The target is a TetR/AcrR family transcriptional regulator from Atopobiaceae.

Target sequence: MNRTIISAQALRLFQERGYENVTVQDICDACEITKPTFYRYVPSKEELVLEVYDDITIRLSQRLLAVAGSGNYWEQLVTCFDTLYQESSKLGAGLFSQAMIANLQEDRHTFDMRPYLTEVAVDIIRRAQEAGQVRNLAPAERLYEAASHMFSGYELLWCIRRGATSWREDLLASLEAIFEVPEEWRVR

Starting binder: MTEKERKEMKKIFKKIEKLLEKFLEENPGEAENVIDYLEDIVKEYLETGDSSDVKFFLKLLESIFE

A model of the two together, with the target as the first chain:
Amino acid sequence: MNRTIISAQALRLFQERGYENVTVQDICDACEITKPTFYRYVPSKEELVLEVYDDITIRLSQRLLAVAGSGNYWEQLVTCFDTLYQESSKLGAGLFSQAMIANLQEDRHTFDMRPYLTEVAVDIIRRAQEAGQVRNLAPAERLYEAASHMFSGYELLWCIRRGATSWREDLLASLEAIFEVPEEWRVR
Amino acid sequence: MTEKERKEMKKIFKKIEKLLEKFLEENPGEAENVIDYLEDIVKEYLETGDSSDVKFFLKLLESIFE
Repeated sequence: MNRTIISAQALRLFQERGYENVTVQDICDACEITKPTFYRYVPSKEELVLEVYDDITIRLSQRLLAVAGSGNYWEQLVTCFDTLYQESSKLGAGLFSQAMIANLQEDRHTFDMRPYLTEVAVDIIRRAQEAGQVRNLAPAERLYEAASHMFSGYELLWCIRRGATSWREDLLASLEAIFEVPEEWRVR
Repeated sequence: MTEKERKEMKKIFKKIEKLLEKFLEENPGEAENVIDYLEDIVKEYLETGDSSDVKFFLKLLESIFE
């Protein structure tokens, strides 16, 4: 038994039942270990959540490769934000809140984007500008930053409201407004 | 094309080959779309000398694995 096996079982349970409905004992039962053994590998249930974001960024990169050939760079940008939205929804507001709280107490870099992925996102914005799919010609790095901070604002409010809000459509409309996207390029 | 440019593109295609093989092992259902896209951008590169799409394709692969 090792931490990787414990983390995989815990995340499966969190996704199936929701974070607040999964106890340390539930995780121990699934792993066929005792609570003392669990705590030898993992300081807390919270610590298991902080490992999630790297998996999300890998899945995002894979999704981007799958749609890269379309020539619709706006669609690629929407894929970025929609993937993050979907992964947040799978994680659930309770679990996402725990990761957020941990990072407010001490920056654990849980939400830092990989440098290559940031470069890809900025490059997609630049290509969308060149193709007339994004009419806002502010520097692509600025647009990336604005969109990223706006997305974080939606996530924060969703966490504050304990997952009771639906915000995908509002997010897409806000992105269209920030980037000034012609109607013919919009995706839903 | 300069010797420097030719050497650079050789390195790029070699890295694409390595990372693409790994991607397709892990994502077999994506093979047709990704290979079709690569074929299109390589054809354009050979016809025009414009390497920008080939370099972008490499960036996407790198964002997955590096």

All the structures and binding effects described here come from computation, and none has been observed in an experiment.

What does F56E do to the starting binder, our working design? Phe56 is in its third helix, with no contacts we can assign, because the binder has no reliable placement on the target.

Result: The mutant ranks lower, and its position stays uncertain. Trading an aromatic ring for a charge may remove a useful nonpolar surface.

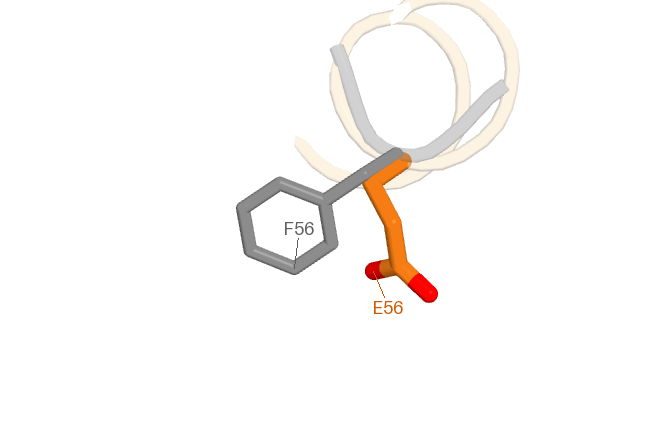
F56E, with the old binder overlaid on the new pose and no target residue near enough to draw; close-ups show old side chains in gray, new ones in orange and target residues in blue. The close-ups each come from a single predicted structure, whose polar contacts are dashed; the text follows the consensus of the predictions, so the two can differ.

How about F57I, next door? The binder's Phe57, also without known partners, becomes a smaller, branched hydrophobic residue.

Result: The ranking is about level, and the pose is still unsettled. The ring itself seems dispensable, but Phe57 stays.

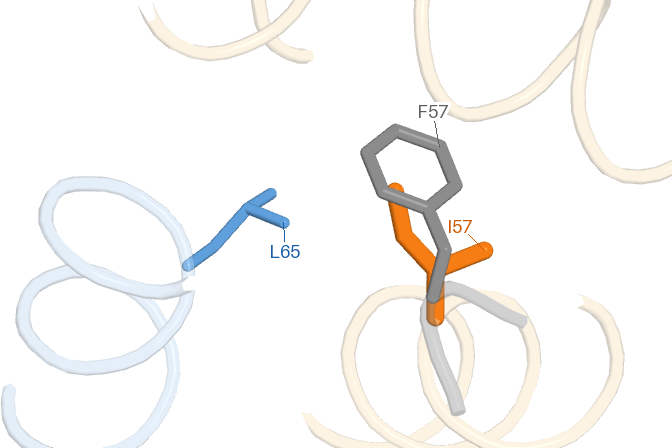
F57I beside the target's Leu65.

What happens with I64Q? This puts a polar amide near the end of the third helix, where Ile64 has no established contacts.

Result: It comes out behind in the prediction. No dependable interface appears, so the loss of hydrophobic character is only a tentative explanation.

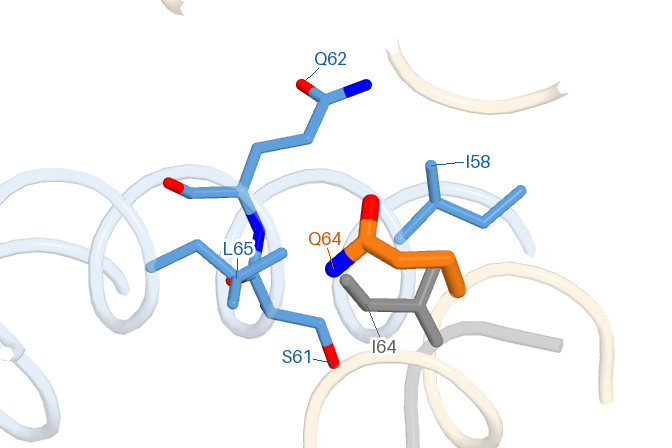
I64Q with the target's Ile58, Ser61, Gln62 and Leu65.

How does L61F fare? The binder's Leu61, on the same helix and with its partners unresolved, gives way to an aromatic ring.

Result: The mutation is expected to hurt, and the placement remains unclear. Both residues are hydrophobic, so size or shape may be what matters.

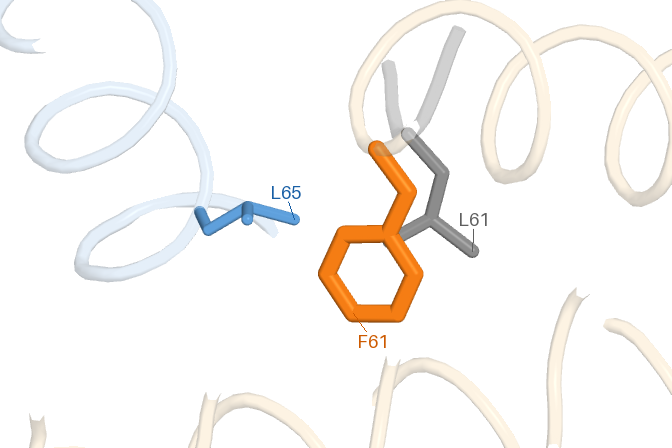
L61F near the target's Leu65.

What does reversing a charge with E30R do? Glu30 belongs to the binder's second helix and has no assignable target contact.

Result: The reversal is computed to be unfavorable. No trustworthy contacts explain why, though arginine's positive charge or length could be responsible.

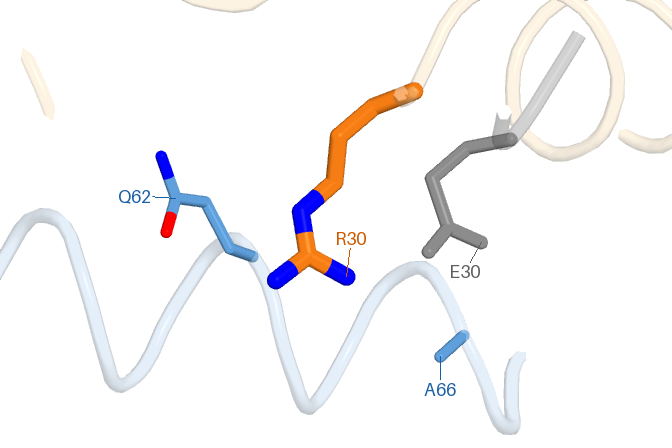
E30R with the target's Gln62 and Ala66.

And adding a charge with S52E? Ser52 is a small polar residue early in the third helix, with no defined partner.

Result: The prediction hardly moves. Glutamate can form salt bridges, but none can be established in this uncertain pose, and serine stays.

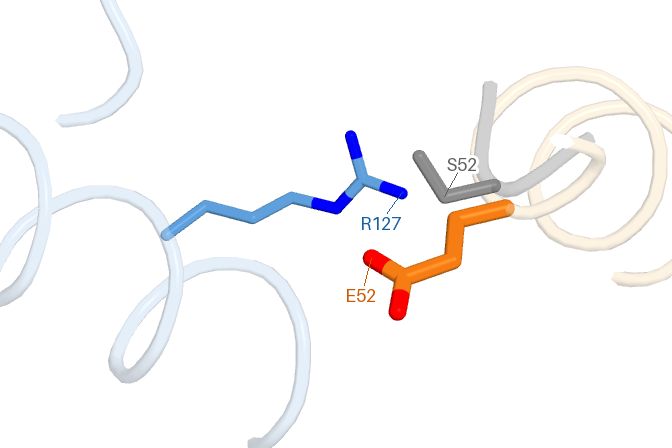
S52E near the target's Arg127.

What would I64R change? The binder's Ile64, still without reliable contacts, becomes a long, positively charged arginine.

Result: This is predicted to destabilize the complex, which remains poorly defined. As with glutamine, a polar tip may be a poor substitute for compact hydrocarbon.

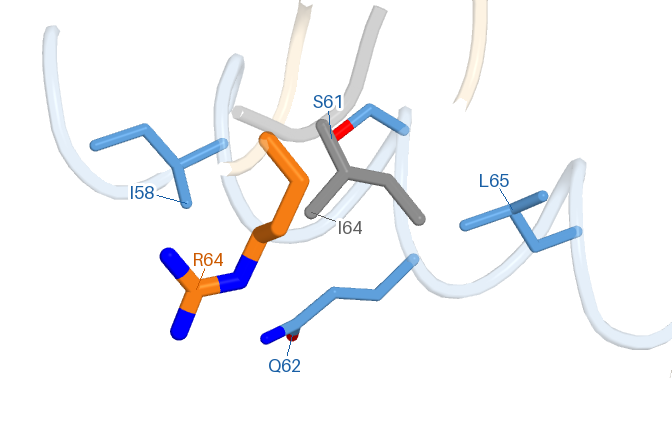
I64R with the target's Ile58, Ser61, Gln62 and Leu65.

What about E30D? It shortens the binder's Glu30, whose partners are unknown, by one carbon while keeping the charge.

Result: The two rank about equally, so Glu30 stays. Asp30 just grazes the target's Ala66. Taken with arginine, this suggests the position tolerates either acid better than a long base.

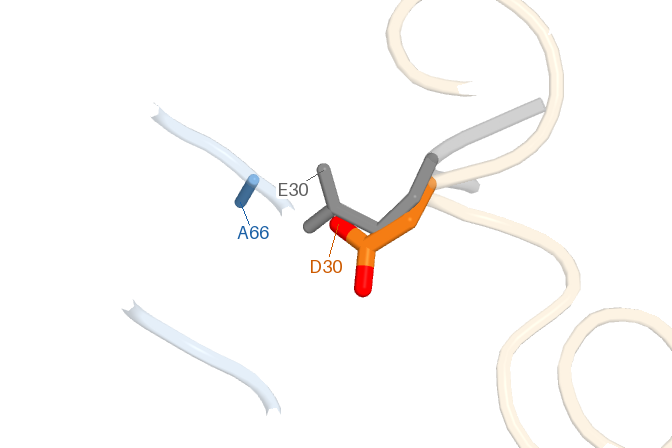
E30D beside the target's Ala66.

How does the binder respond to N27Y? Asn27 lies in the loop between the first two helices, with no target contact we can trust.

Result: Tyrosine ranks lower and leaves the pose unresolved. Asparagine often supports tight turns, so the cost may lie within the binder.

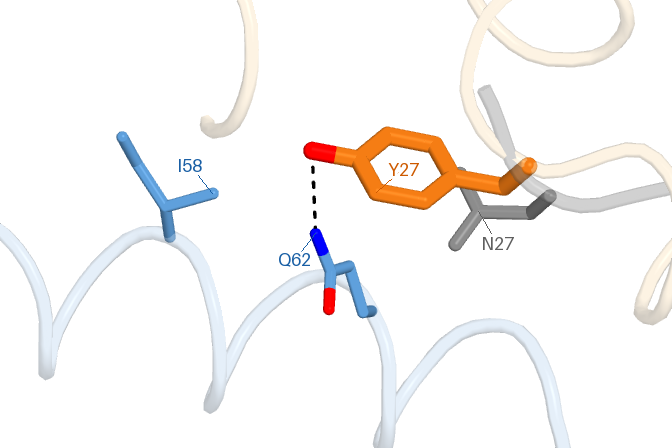
N27Y with the target's Ile58 and Gln62.

What follows from Y37L? Tyr37, in the second helix and without identified partners, loses its ring and hydroxyl.

Result: Leucine falls behind in the prediction. Its contacts are uncertain too, but it may offer too little flat surface for packing.

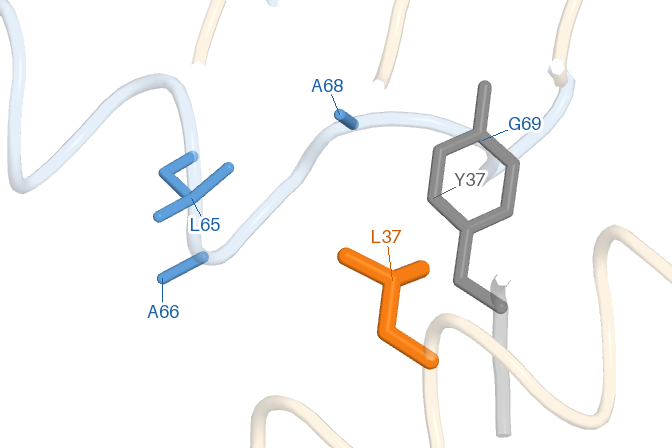
Y37L with the target's Leu65, Ala66, Ala68 and Gly69.

Where does I64N land? Asparagine is close in size to the binder's Ile64, whose contacts remain undetermined, but is polar.

Result: It is computed to be unfavorable, again without a convincing pose. Polar replacements of differing length and charge all lose here, which points to a need for a hydrophobic side chain.

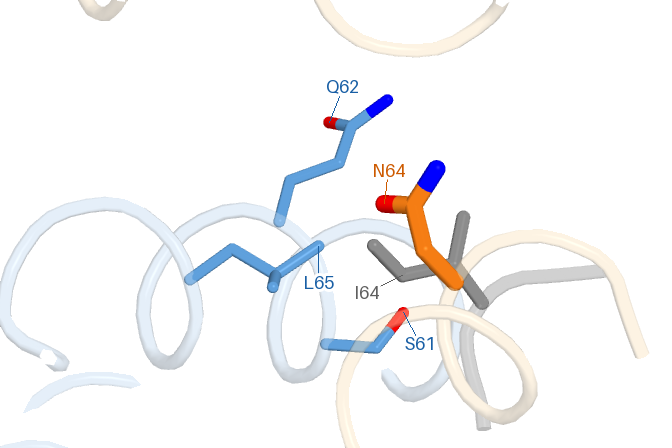
I64N with the target's Ser61, Gln62 and Leu65.

What does a larger ring do, in Y37W? The binder's Tyr37 still has no contacts we can name.

Result: The predicted effect is roughly neutral, the placement stays doubtful, and tyrosine is kept. Since tryptophan holds level where leucine drops, an aromatic face seems to be the useful feature.

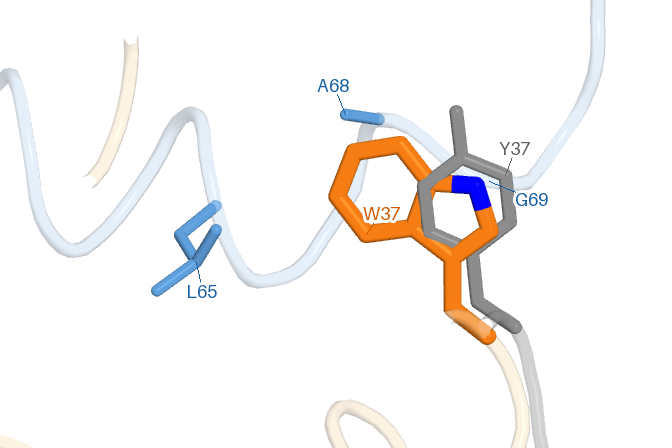
Y37W with the target's Leu65, Ala68 and Gly69.

How does F57D compare? A short acid replaces the binder's Phe57, which has no settled partner on the target.

Result: The mutant ranks lower and has no reliable pose. With isoleucine tolerated, the likely requirement is hydrophobicity, whether for the binder's fold or for the interface.

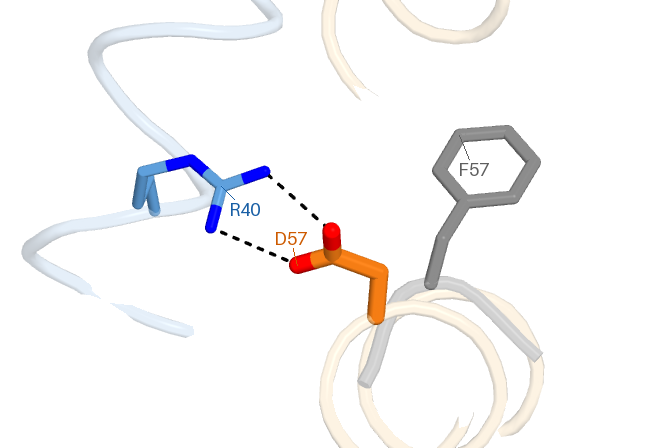
F57D near the target's Arg40, with the old binder overlaid on the new pose.

What comes of E62M? Glu62, in the binder's third helix and with no assignable contacts, becomes a flexible, uncharged methionine.

Result: The design comes out far ahead in the prediction, and E62M enters the working design. Met62 packs against the target's Tyr116. Methionine's sulfur and hydrocarbon suit an aromatic ring, whereas glutamate is costly to strip of water, so this contact plausibly helps the binder settle into place.

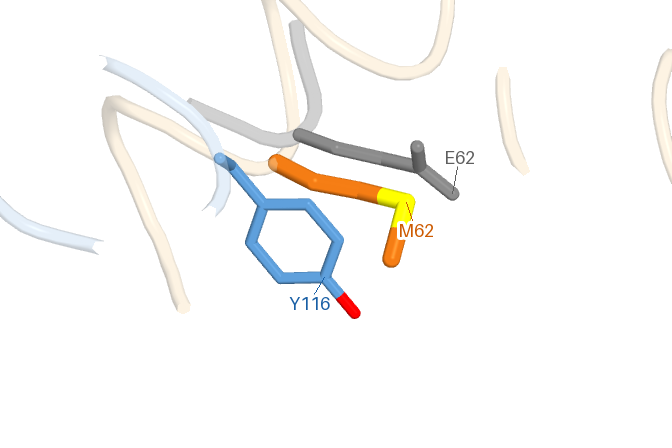
E62M beside the target's Tyr116.

What does one hydroxyl do, in F65Y? In the working design, Phe65 ends the third helix and only brushes the target's Arg114.

Result: The mutation is expected to help and is carried forward alongside E62M. Tyr65 touches Arg114 just as lightly, so the contacts do not explain the gain. A more polar ring may simply suit the edge of the interface.

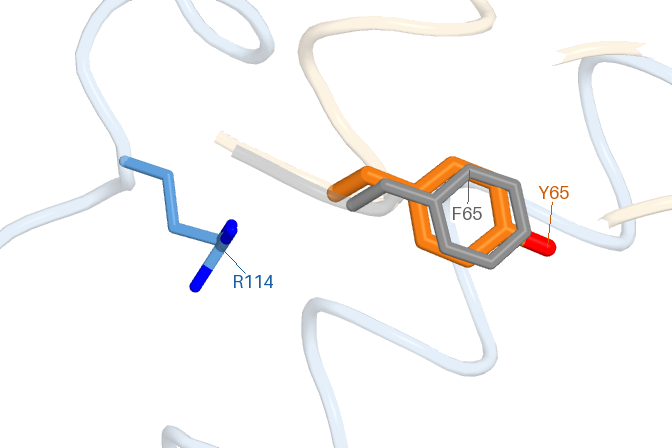
F65Y near the target's Arg114.

And what about D40R? The binder's Asp40, in the second helix, makes no consistent contact with the target.

Result: The ranking is essentially unchanged, so Asp40 stays. Arg40 does reach the backbone of the target's Gly69 with a hydrogen bond, but such a bond may do little more than replace one with water.

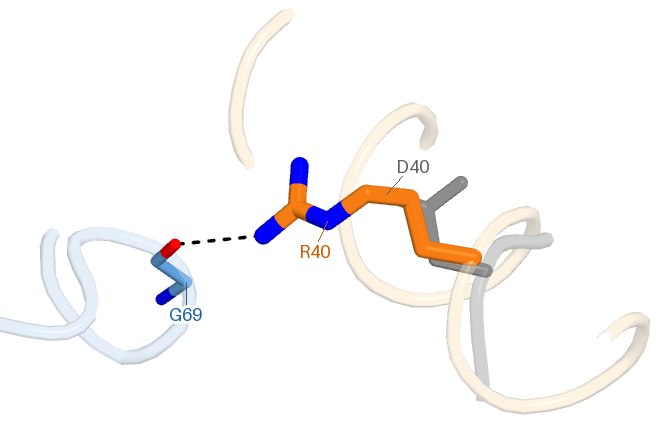
D40R with the target's Gly69.

The best design overall carries E62M and F65Y. It ranks far higher than the start, and its interface is predicted with confidence.

Final binder: MTEKERKEMKKIFKKIEKLLEKFLEENPGEAENVIDYLEDIVKEYLETGDSSDVKFFLKLLMSIYE

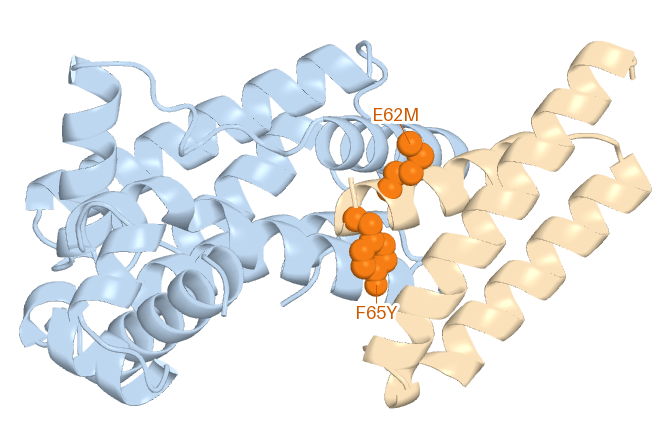
The whole final complex, with the target in pale blue, the binder in pale orange and the side chains that differ from the start as orange spheres.

So what does this target want? The predictions favor a hydrophobic surface spanning two of its helices. On one, the target's Leu65 is the hub, contacted by the binder's Phe23, Val34, Phe57, Leu60, Leu61 and Ile64. On the other, the binder's Phe56 packs against Val120, Asp123, Ile124 and Arg127, while Leu60 reaches Val120 as well. In hindsight, this may be why polar replacements at binder positions 56, 57 and 64 rank lower.

The favored binder keeps those positions nonpolar, with phenylalanine or isoleucine at 57 and leucine rather than phenylalanine at 61. It has an aromatic at 37, over the target's Ala68 and Gly69, methionine at 62 against the target's Tyr116, and tyrosine at 65 near the target's Arg114.

Polar contacts complete the modelled interface, though these were not tested by mutation. The binder's Asp53 and Lys59 form salt bridges with the target's Arg127 and Asp123, respectively, and its Ser63 hydrogen-bonds to the target's Ser61 and Arg114.

The predictions argue against charges or amides in the hydrophobic patch, arginine in place of an acid at binder position 30, and tyrosine at loop position 27. They show no clear reward for glutamate at 52 or arginine at 40, and favor most strongly the swap of an acid for methionine facing the target's Tyr116.